The target is bacterial 3-oxoadipate CoA-transferase subunit A.

Target sequence: MKDKTCANVEEALRGVESGAVIFVGGFGGSGIPARLLAGLLAKRDVNDLTLINNNAGAGETSFLALVACGRVSRIVCSYPRMPGNDVIRQRVQAGSLAVEVMPQGTLVERIRAGGAGMGPFYSPTGYGTPLAEGRETRVFGGRGYVLEQPLRADFAFIRAHRADPLGNLVYRRAQRNFGPVMCMAARSTIVEVDEIVPSGALDPDTIVTPSLFVHRLLGNPQ

Starting nanobody, numbered sequentially along the chain: QVQLQESGGGLVQPGGSLRLSCAASGRISSSDQVSWFRQAPGKEREFVAVAISGGIFTFYADSVQGRFTVSRDDAKNTVYLQMNSLKPEDTAVYYCAIIKLGGTPSNKHYWGQGTQVTVSA

Predicted structure:
Amino acid sequence: MKDKTCANVEEALRGVESGAVIFVGGFGGSGIPARLLAGLLAKRDVNDLTLINNNAGAGETSFLALVACGRVSRIVCSYPRMPGNDVIRQRVQAGSLAVEVMPQGTLVERIRAGGAGMGPFYSPTGYGTPLAEGRETRVFGGRGYVLEQPLRADFAFIRAHRADPLGNLVYRRAQRNFGPVMCMAARSTIVEVDEIVPSGALDPDTIVTPSLFVHRLLGNPQ
Amino acid sequence: QVQLQESGGGLVQPGGSLRLSCAASGRISSSDQVSWFRQAPGKEREFVAVAISGGIFTFYADSVQGRFTVSRDDAKNTVYLQMNSLKPEDTAVYYCAIIKLGGTPSNKHYWGQGTQVTVSA
Repeated sequence: MKDKTCANVEEALRGVESGAVIFVGGFGGSGIPARLLAGLLAKRDVNDLTLINNNAGAGETSFLALVACGRVSRIVCSYPRMPGNDVIRQRVQAGSLAVEVMPQGTLVERIRAGGAGMGPFYSPTGYGTPLAEGRETRVFGGRGYVLEQPLRADFAFIRAHRADPLGNLVYRRAQRNFGPVMCMAARSTIVEVDEIVPSGALDPDTIVTPSLFVHRLLGNPQ
Repeated sequence: QVQLQESGGGLVQPGGSLRLSCAASGRISSSDQVSWFRQAPGKEREFVAVAISGGIFTFYADSVQGRFTVSRDDAKNTVYLQMNSLKPEDTAVYYCAIIKLGGTPSNKHYWGQGTQVTVSA
């Protein structure tokens, strides 16, 4: 059995390099992996990042600093107009940041398809609107659909409430959000947890993300 | 490979209007970021407008807010800049720019050759 606990944030972020595509957990201001983001900010030579987060970081300090210093080249989100997004607007205006915006349901389903190993799929969302312009569309049974691509990432940065050393995760309330689907769709999932408990201490019926989808854990300092 | 060609520039009096067009040689997807920039003689290139998500989200430089409107017709592979209430300080070469997104981890930036806009009595 493999203990996935990392001694520090530097170990947790090993292999995160320039050009990385990273799912960042959280919804609104809830469940954002702030310690992993601060660690990423501290890796000063890492740039050309793609960050995928529903709320474009939701004003989290390290996320915004990564954007402000020009180390993020692409954001994928569904809600680009959150408090603190003046930094994002400024980088777009400088021509150094691209922002891809899609409906929240489309974002979730693209990630889910990526986690399932699926290829492109048809979705009715956005058909007949500017979102469908220049996109492949089809009509099935009298209903219009837009062709969507799955989303995968090199890493997922996730916050969870509790984990055992194997990487079984329990989320706290709204922390859950995009975490489970992002864990499934990333090559390497890195989780910061509020508490690591001994093997066998988690109630099996409360585990939301099984250890199969978790590769590294970063516990809180005591 | 995408080639961009701007048109619709010219000489106009203060207070007048122009509509710039940018024709793309390849498909523009709604996911692509479309921008206008301008450069006056002796100055650095500056941001004018951007359209994201098929044009659902737009942002403008403060100097043109309320006077300029960016739009896109992705089915025709064409981007527009409607310029109203033109002022002498709007005199510049206007460039269309597209960042291809979706499906690839690296962004591809494409720039047009520019079209001259001159606002003078």

All structures and binding effects described here are computed predictions, not measurements.

## Variant 1: positions 31, 56 and 102

What happens when the binder has arginine in place of Ser31, valine in place of Ile56 and glutamate in place of Gly102?

Prediction: This variant is expected to be a stronger binder and becomes the current lead. In CDR1, Ser31 rested against target Glu100. The longer arginine also reaches target Met102 and Arg135 and forms a salt bridge with Glu148, despite nearby positive charges. In CDR3, Glu102 pairs with target Arg135, while Val56 in CDR2 preserves contact with target Leu131. The charge pairs may help, but no mutation can be credited alone.

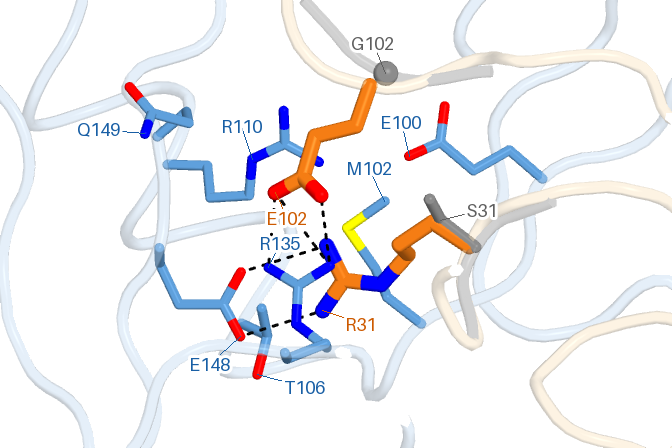
Arginine in place of Ser31 and glutamate in place of Gly102, with old side chains gray, new ones orange and target residues, including Arg135 and Glu148, blue. Only one of the repeated predictions is pictured each time, with dashes for its possible hydrogen bonds; the text counts only contacts that most of the models share.

## Variant 2: position 31

How does the binder fare with phenylalanine in place of Arg31?

Prediction: It is less likely to bind, by the model, so the current lead stays. The ring still touches target Glu100, Met102 and Arg135, but cannot form arginine's salt bridge to Glu148. Binder Glu102 also loses its bridge to target Arg135. Bulk alone seems insufficient here.

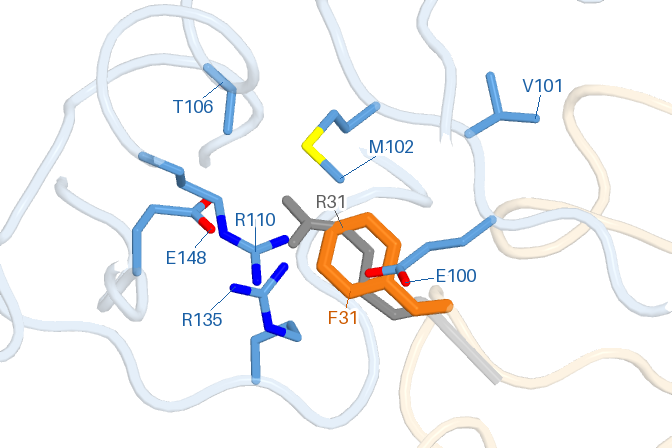
Phenylalanine in place of Arg31, with target Glu100, Met102, Arg135 and Glu148.

## Variant 3: positions 31, 33 and 107

What follows from leucine in place of Arg31, leucine in place of Gln33 and aspartate in place of Asn107?

Prediction: A much weaker binder is expected, and the variant is dropped. In the current lead, Gln33 in CDR1 hydrogen-bonds to the target backbone at Leu97 and Val99, and Asn107 in CDR3 does so at Ser73. Leucine side chains can supply neither Gln33's bonds nor Arg31's salt bridge. These are plausible costs, but the variant cannot be placed reliably on the target.

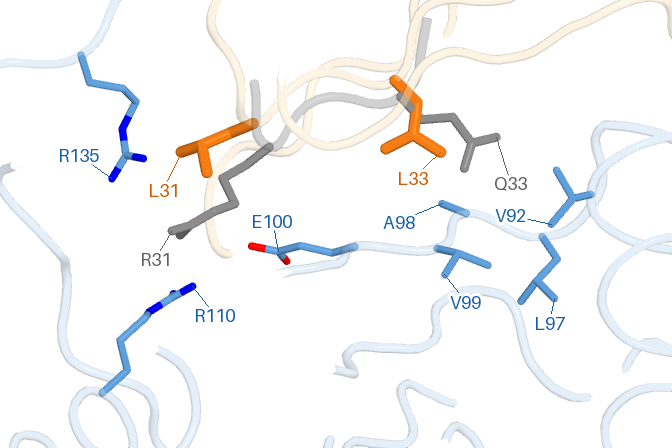
Leucine in place of both Arg31 and Gln33, with target Leu97, Val99 and Glu100.

## Variant 4: positions 31 and 104

What do lysine in place of Arg31 and glycine in place of Thr104 do?

Prediction: The variant is about as likely to bind, by the model, and the current lead is kept. Lysine remains near target Arg110 and Arg135 without arginine's packing or salt bridge. In CDR3, Gly104 loses threonine's backbone hydrogen bond to target Arg74. The contacts do not explain why these losses are tolerated, though retaining a positive charge may matter.

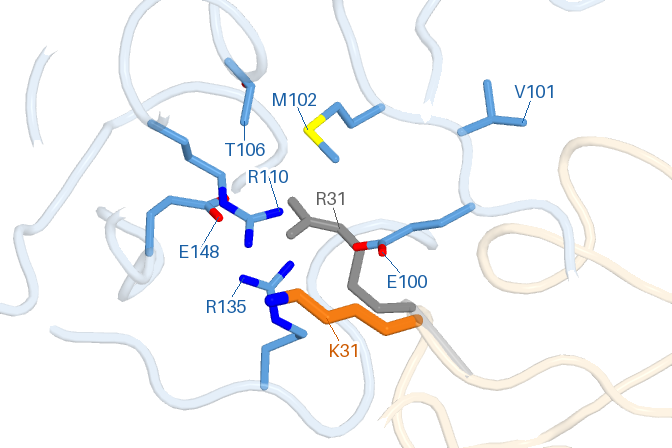
Lysine in place of Arg31, with target Glu100, Arg110, Arg135 and Glu148.

## Variant 5: positions 33 and 102

How does binding respond to tyrosine in place of Gln33 and aspartate in place of Glu102?

Prediction: Binding is far less likely, by the model, and neither mutation is kept. No dependable arrangement of the complex emerges. Tyrosine may be too bulky where glutamine bonded to the target backbone, and the shorter aspartate may fall short of target Arg135, but both ideas are conjecture.

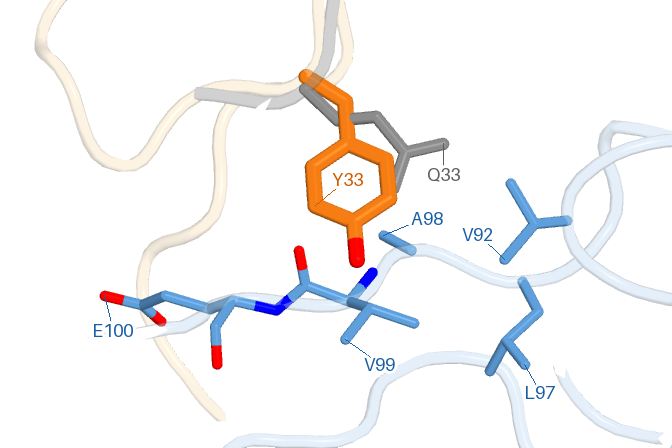
Tyrosine in place of Gln33, laid onto the earlier design's pose, with target Leu97, Ala98 and Val99.

## Variant 6: position 103

What is the effect of aspartate in place of Gly103?

Prediction: The variant is expected to be a much stronger binder and takes over as the current lead. This CDR3 glycine had no consistent contact, whereas aspartate lies against target Gln149. Binder Arg31 switches its salt bridge from target Glu148 to Glu100, and binder Ser29 meets target Gly134. An acid may suit this arginine-rich surface, and the gain could also come partly through these rearrangements.

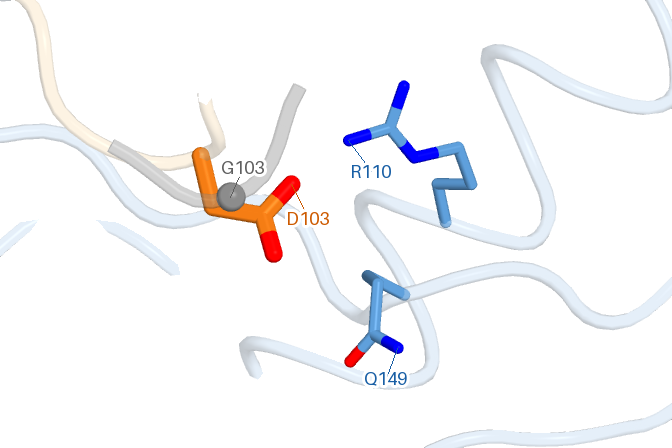
Aspartate in place of Gly103, with target Arg110 and Gln149.

## Variant 7: positions 54 and 105

What comes of alanine in place of Gly54 and glutamate in place of Pro105?

Prediction: The pair is expected to give a weaker binder, leaving the current lead unchanged. In CDR2, alanine's methyl group adds contact with target Pro130 and Leu131. In CDR3, Glu105 exchanges proline's packing against target Val21 for a backbone hydrogen bond to Arg74. Elsewhere, binder Arg72 loses a salt bridge to target Glu133. These mixed changes do not clearly explain the decline.

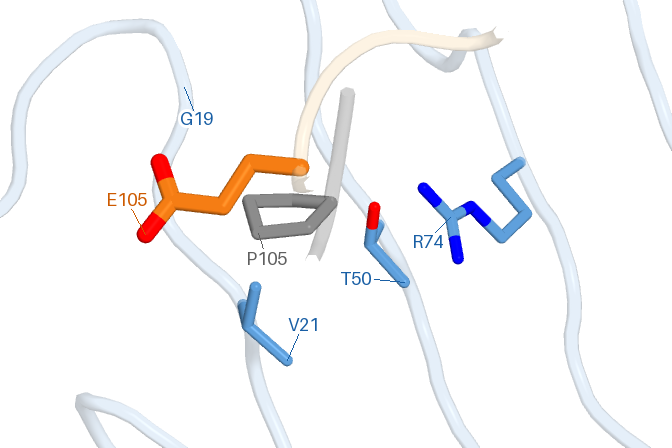
Glutamate in place of Pro105, with target Val21 and Arg74.

## Variant 8: positions 29 and 105

What if glutamate in place of Pro105 comes with glutamate in place of Ser29?

Prediction: This combination is more likely to bind, by the model, and becomes the current lead. Glu105 again trades target Val21 for a backbone bond to Arg74. In CDR1, Glu29 gives up serine's contact with target Gly134 and finds no lasting partner. The contacts leave the gain unexplained, but Glu105 shows how one mutation can fare differently in different company.

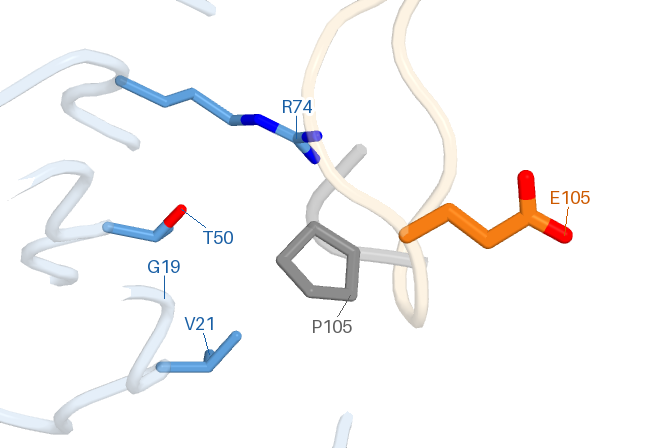
Glutamate in place of Pro105, with target Gly19, Val21, Thr50 and Arg74.

## Variant 9: positions 53 and 59

How do alanine in place of Ser53 and tyrosine in place of Phe59, both in CDR2, affect binding?

Prediction: A binder of similar strength is expected, so the current lead stands. Alanine lacks the hydroxyl that bonded to the backbone of target Val101, and tyrosine only grazes target Arg89, where phenylalanine packed. Neither contact appears essential in this setting.

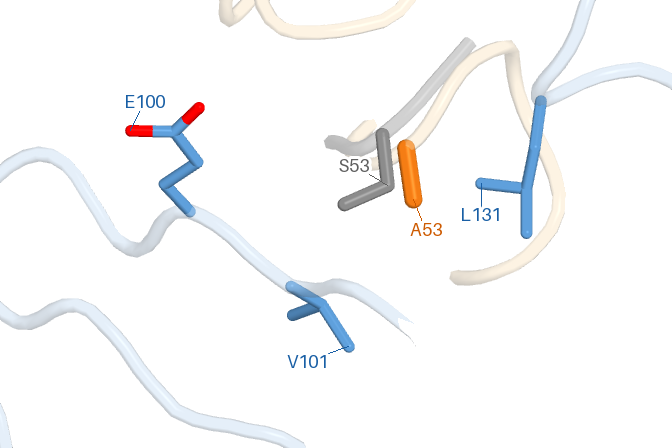
Alanine in place of Ser53, with target Glu100, Val101 and Leu131.

## Variant 10: positions 31 and 105

What happens with aspartate in place of Arg31 and glutamine in place of Glu105?

Prediction: The variant is expected to be a far weaker binder and is set aside. Arg31 formed a salt bridge with target Glu100, whereas aspartate confronts it with another negative charge. Gln105 also loses the backbone bond to target Arg74. Repulsion is a likely contributor, although the two mutations cannot be separated.

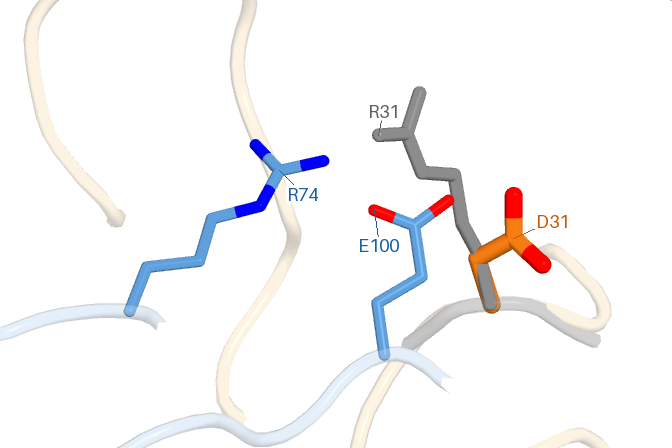
Aspartate in place of Arg31, with target Arg74 and Glu100.

## Variant 11: positions 27 and 107

Where do lysine in place of Arg27 and phenylalanine in place of Asn107 leave the binder?

Prediction: It is much less likely to bind, by the model, and the current lead remains. Lys27 in CDR1 keeps the hydrogen bond to the backbone of target Gly134. Phe107 touches target Ser73 but cannot reproduce asparagine's hydrogen bonds to Ser73 and Arg74. Binder Arg31 also loses its bridge to target Glu100. The missing polar contacts offer a plausible explanation.

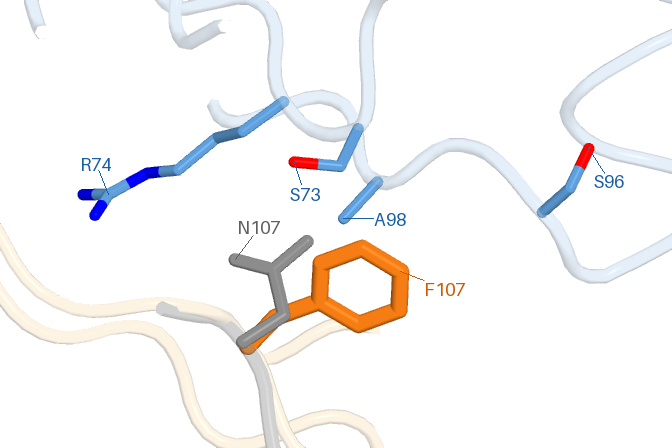
Phenylalanine in place of Asn107, with target Ser73 and Arg74.

## Variant 12: positions 54 and 57

What results from alanine in place of Gly54 alongside leucine in place of Phe57?

Prediction: A stronger binder is expected, and both CDR2 mutations join the current lead. Ala54 settles against target Pro130 and Leu131, where glycine made no stable contact. Leu57 retains target Pro80 but releases Val101, which binder Val56 now touches. The loop may fit this nonpolar patch better, though Ala54 also appeared in a variant predicted to be weaker.

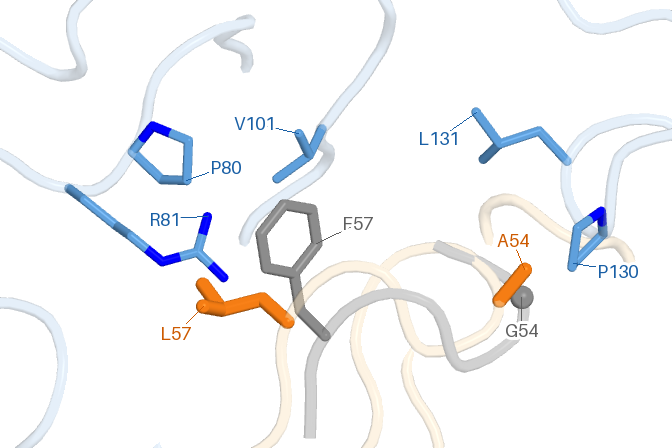
Leucine in place of Phe57 and alanine in place of Gly54, with target Pro80, Val101, Pro130 and Leu131.

## Variant 13: positions 31 and 102

How does the variant with threonine in place of Arg31 and serine in place of Glu102 compare?

Prediction: By the model, it is far less likely to bind, and it is not carried forward. Threonine still touches target Glu100 but has no charge for a salt bridge. Ser102 preserves the backbone bond to target Arg74 while removing an acid. Losing either charge, or both, may be responsible.

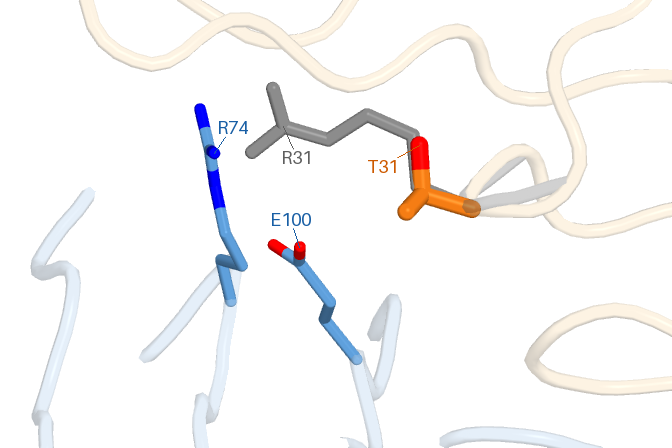
Threonine in place of Arg31, with target Arg74 and Glu100.

## Variant 14: positions 30 and 53

What do asparagine in place of Ser30 and glutamate in place of Ser53 bring?

Prediction: This is expected to be a much weaker binder, so the current lead is retained. In CDR1, Asn30 bonds to the target backbone at Glu133 instead of Leu131. Glu53 loses serine's bond to target Val101, and binder Ala54 and Val56 lose nonpolar contacts. Since alanine was tolerated at position 53, added size or charge seems a likelier cause than that missing bond.

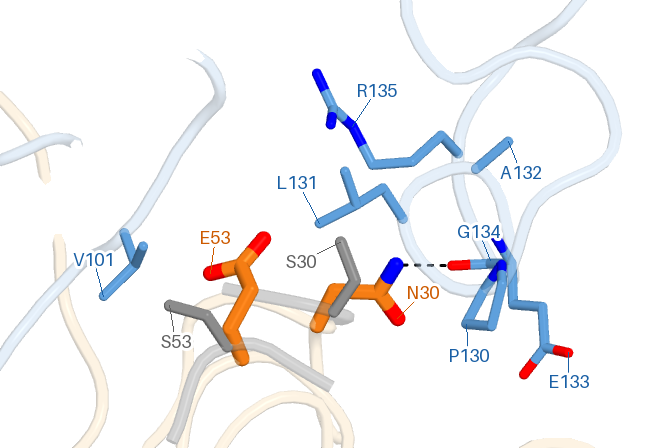
Asparagine in place of Ser30 and glutamate in place of Ser53, with target Val101, Leu131 and Glu133.

## What the predictions favor

The best design overall is variant 12, expected to be a much stronger binder than the start. It carries Glu29, Arg31, Ala54, Val56, Leu57, Glu102, Asp103 and Glu105.

Final sequence: QVQLQESGGGLVQPGGSLRLSCAASGRIESRDQVSWFRQAPGKEREFVAVAISAGVLTFYADSVQGRFTVSRDDAKNTVYLQMNSLKPEDTAVYYCAIIKLEDTESNKHYWGQGTQVTVSA

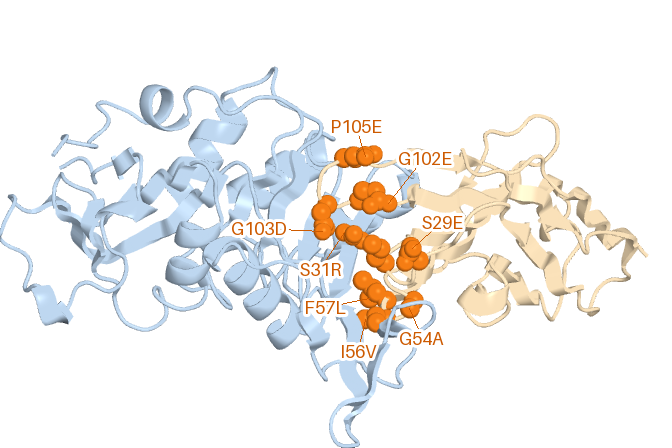
The final complex, with the target pale blue, the binder pale orange and side chains that differ from the start as orange spheres.

In CDR1, the predictions favor a positive residue at position 31, where arginine pairs with target Glu100, and Gln33 bonding to the target backbone. In CDR3, they favor Asn107 bonding to target Ser73 and Arg74, and especially Asp103, the clearest single gain, which finally forms a salt bridge with target Arg110. Binder residues 102 and 105 hold target Arg74 through their backbones.

In CDR2, modest nonpolar side chains at positions 54, 56 and 57 suit target Pro80, Val101, Pro130 and Leu131, while binder positions 30 and 53 appear best kept small.

The predictions disfavor neutral or acidic residues at binder position 31 and hydrophobic or aromatic replacements for Gln33 and Asn107, although most of that evidence comes from combined mutations.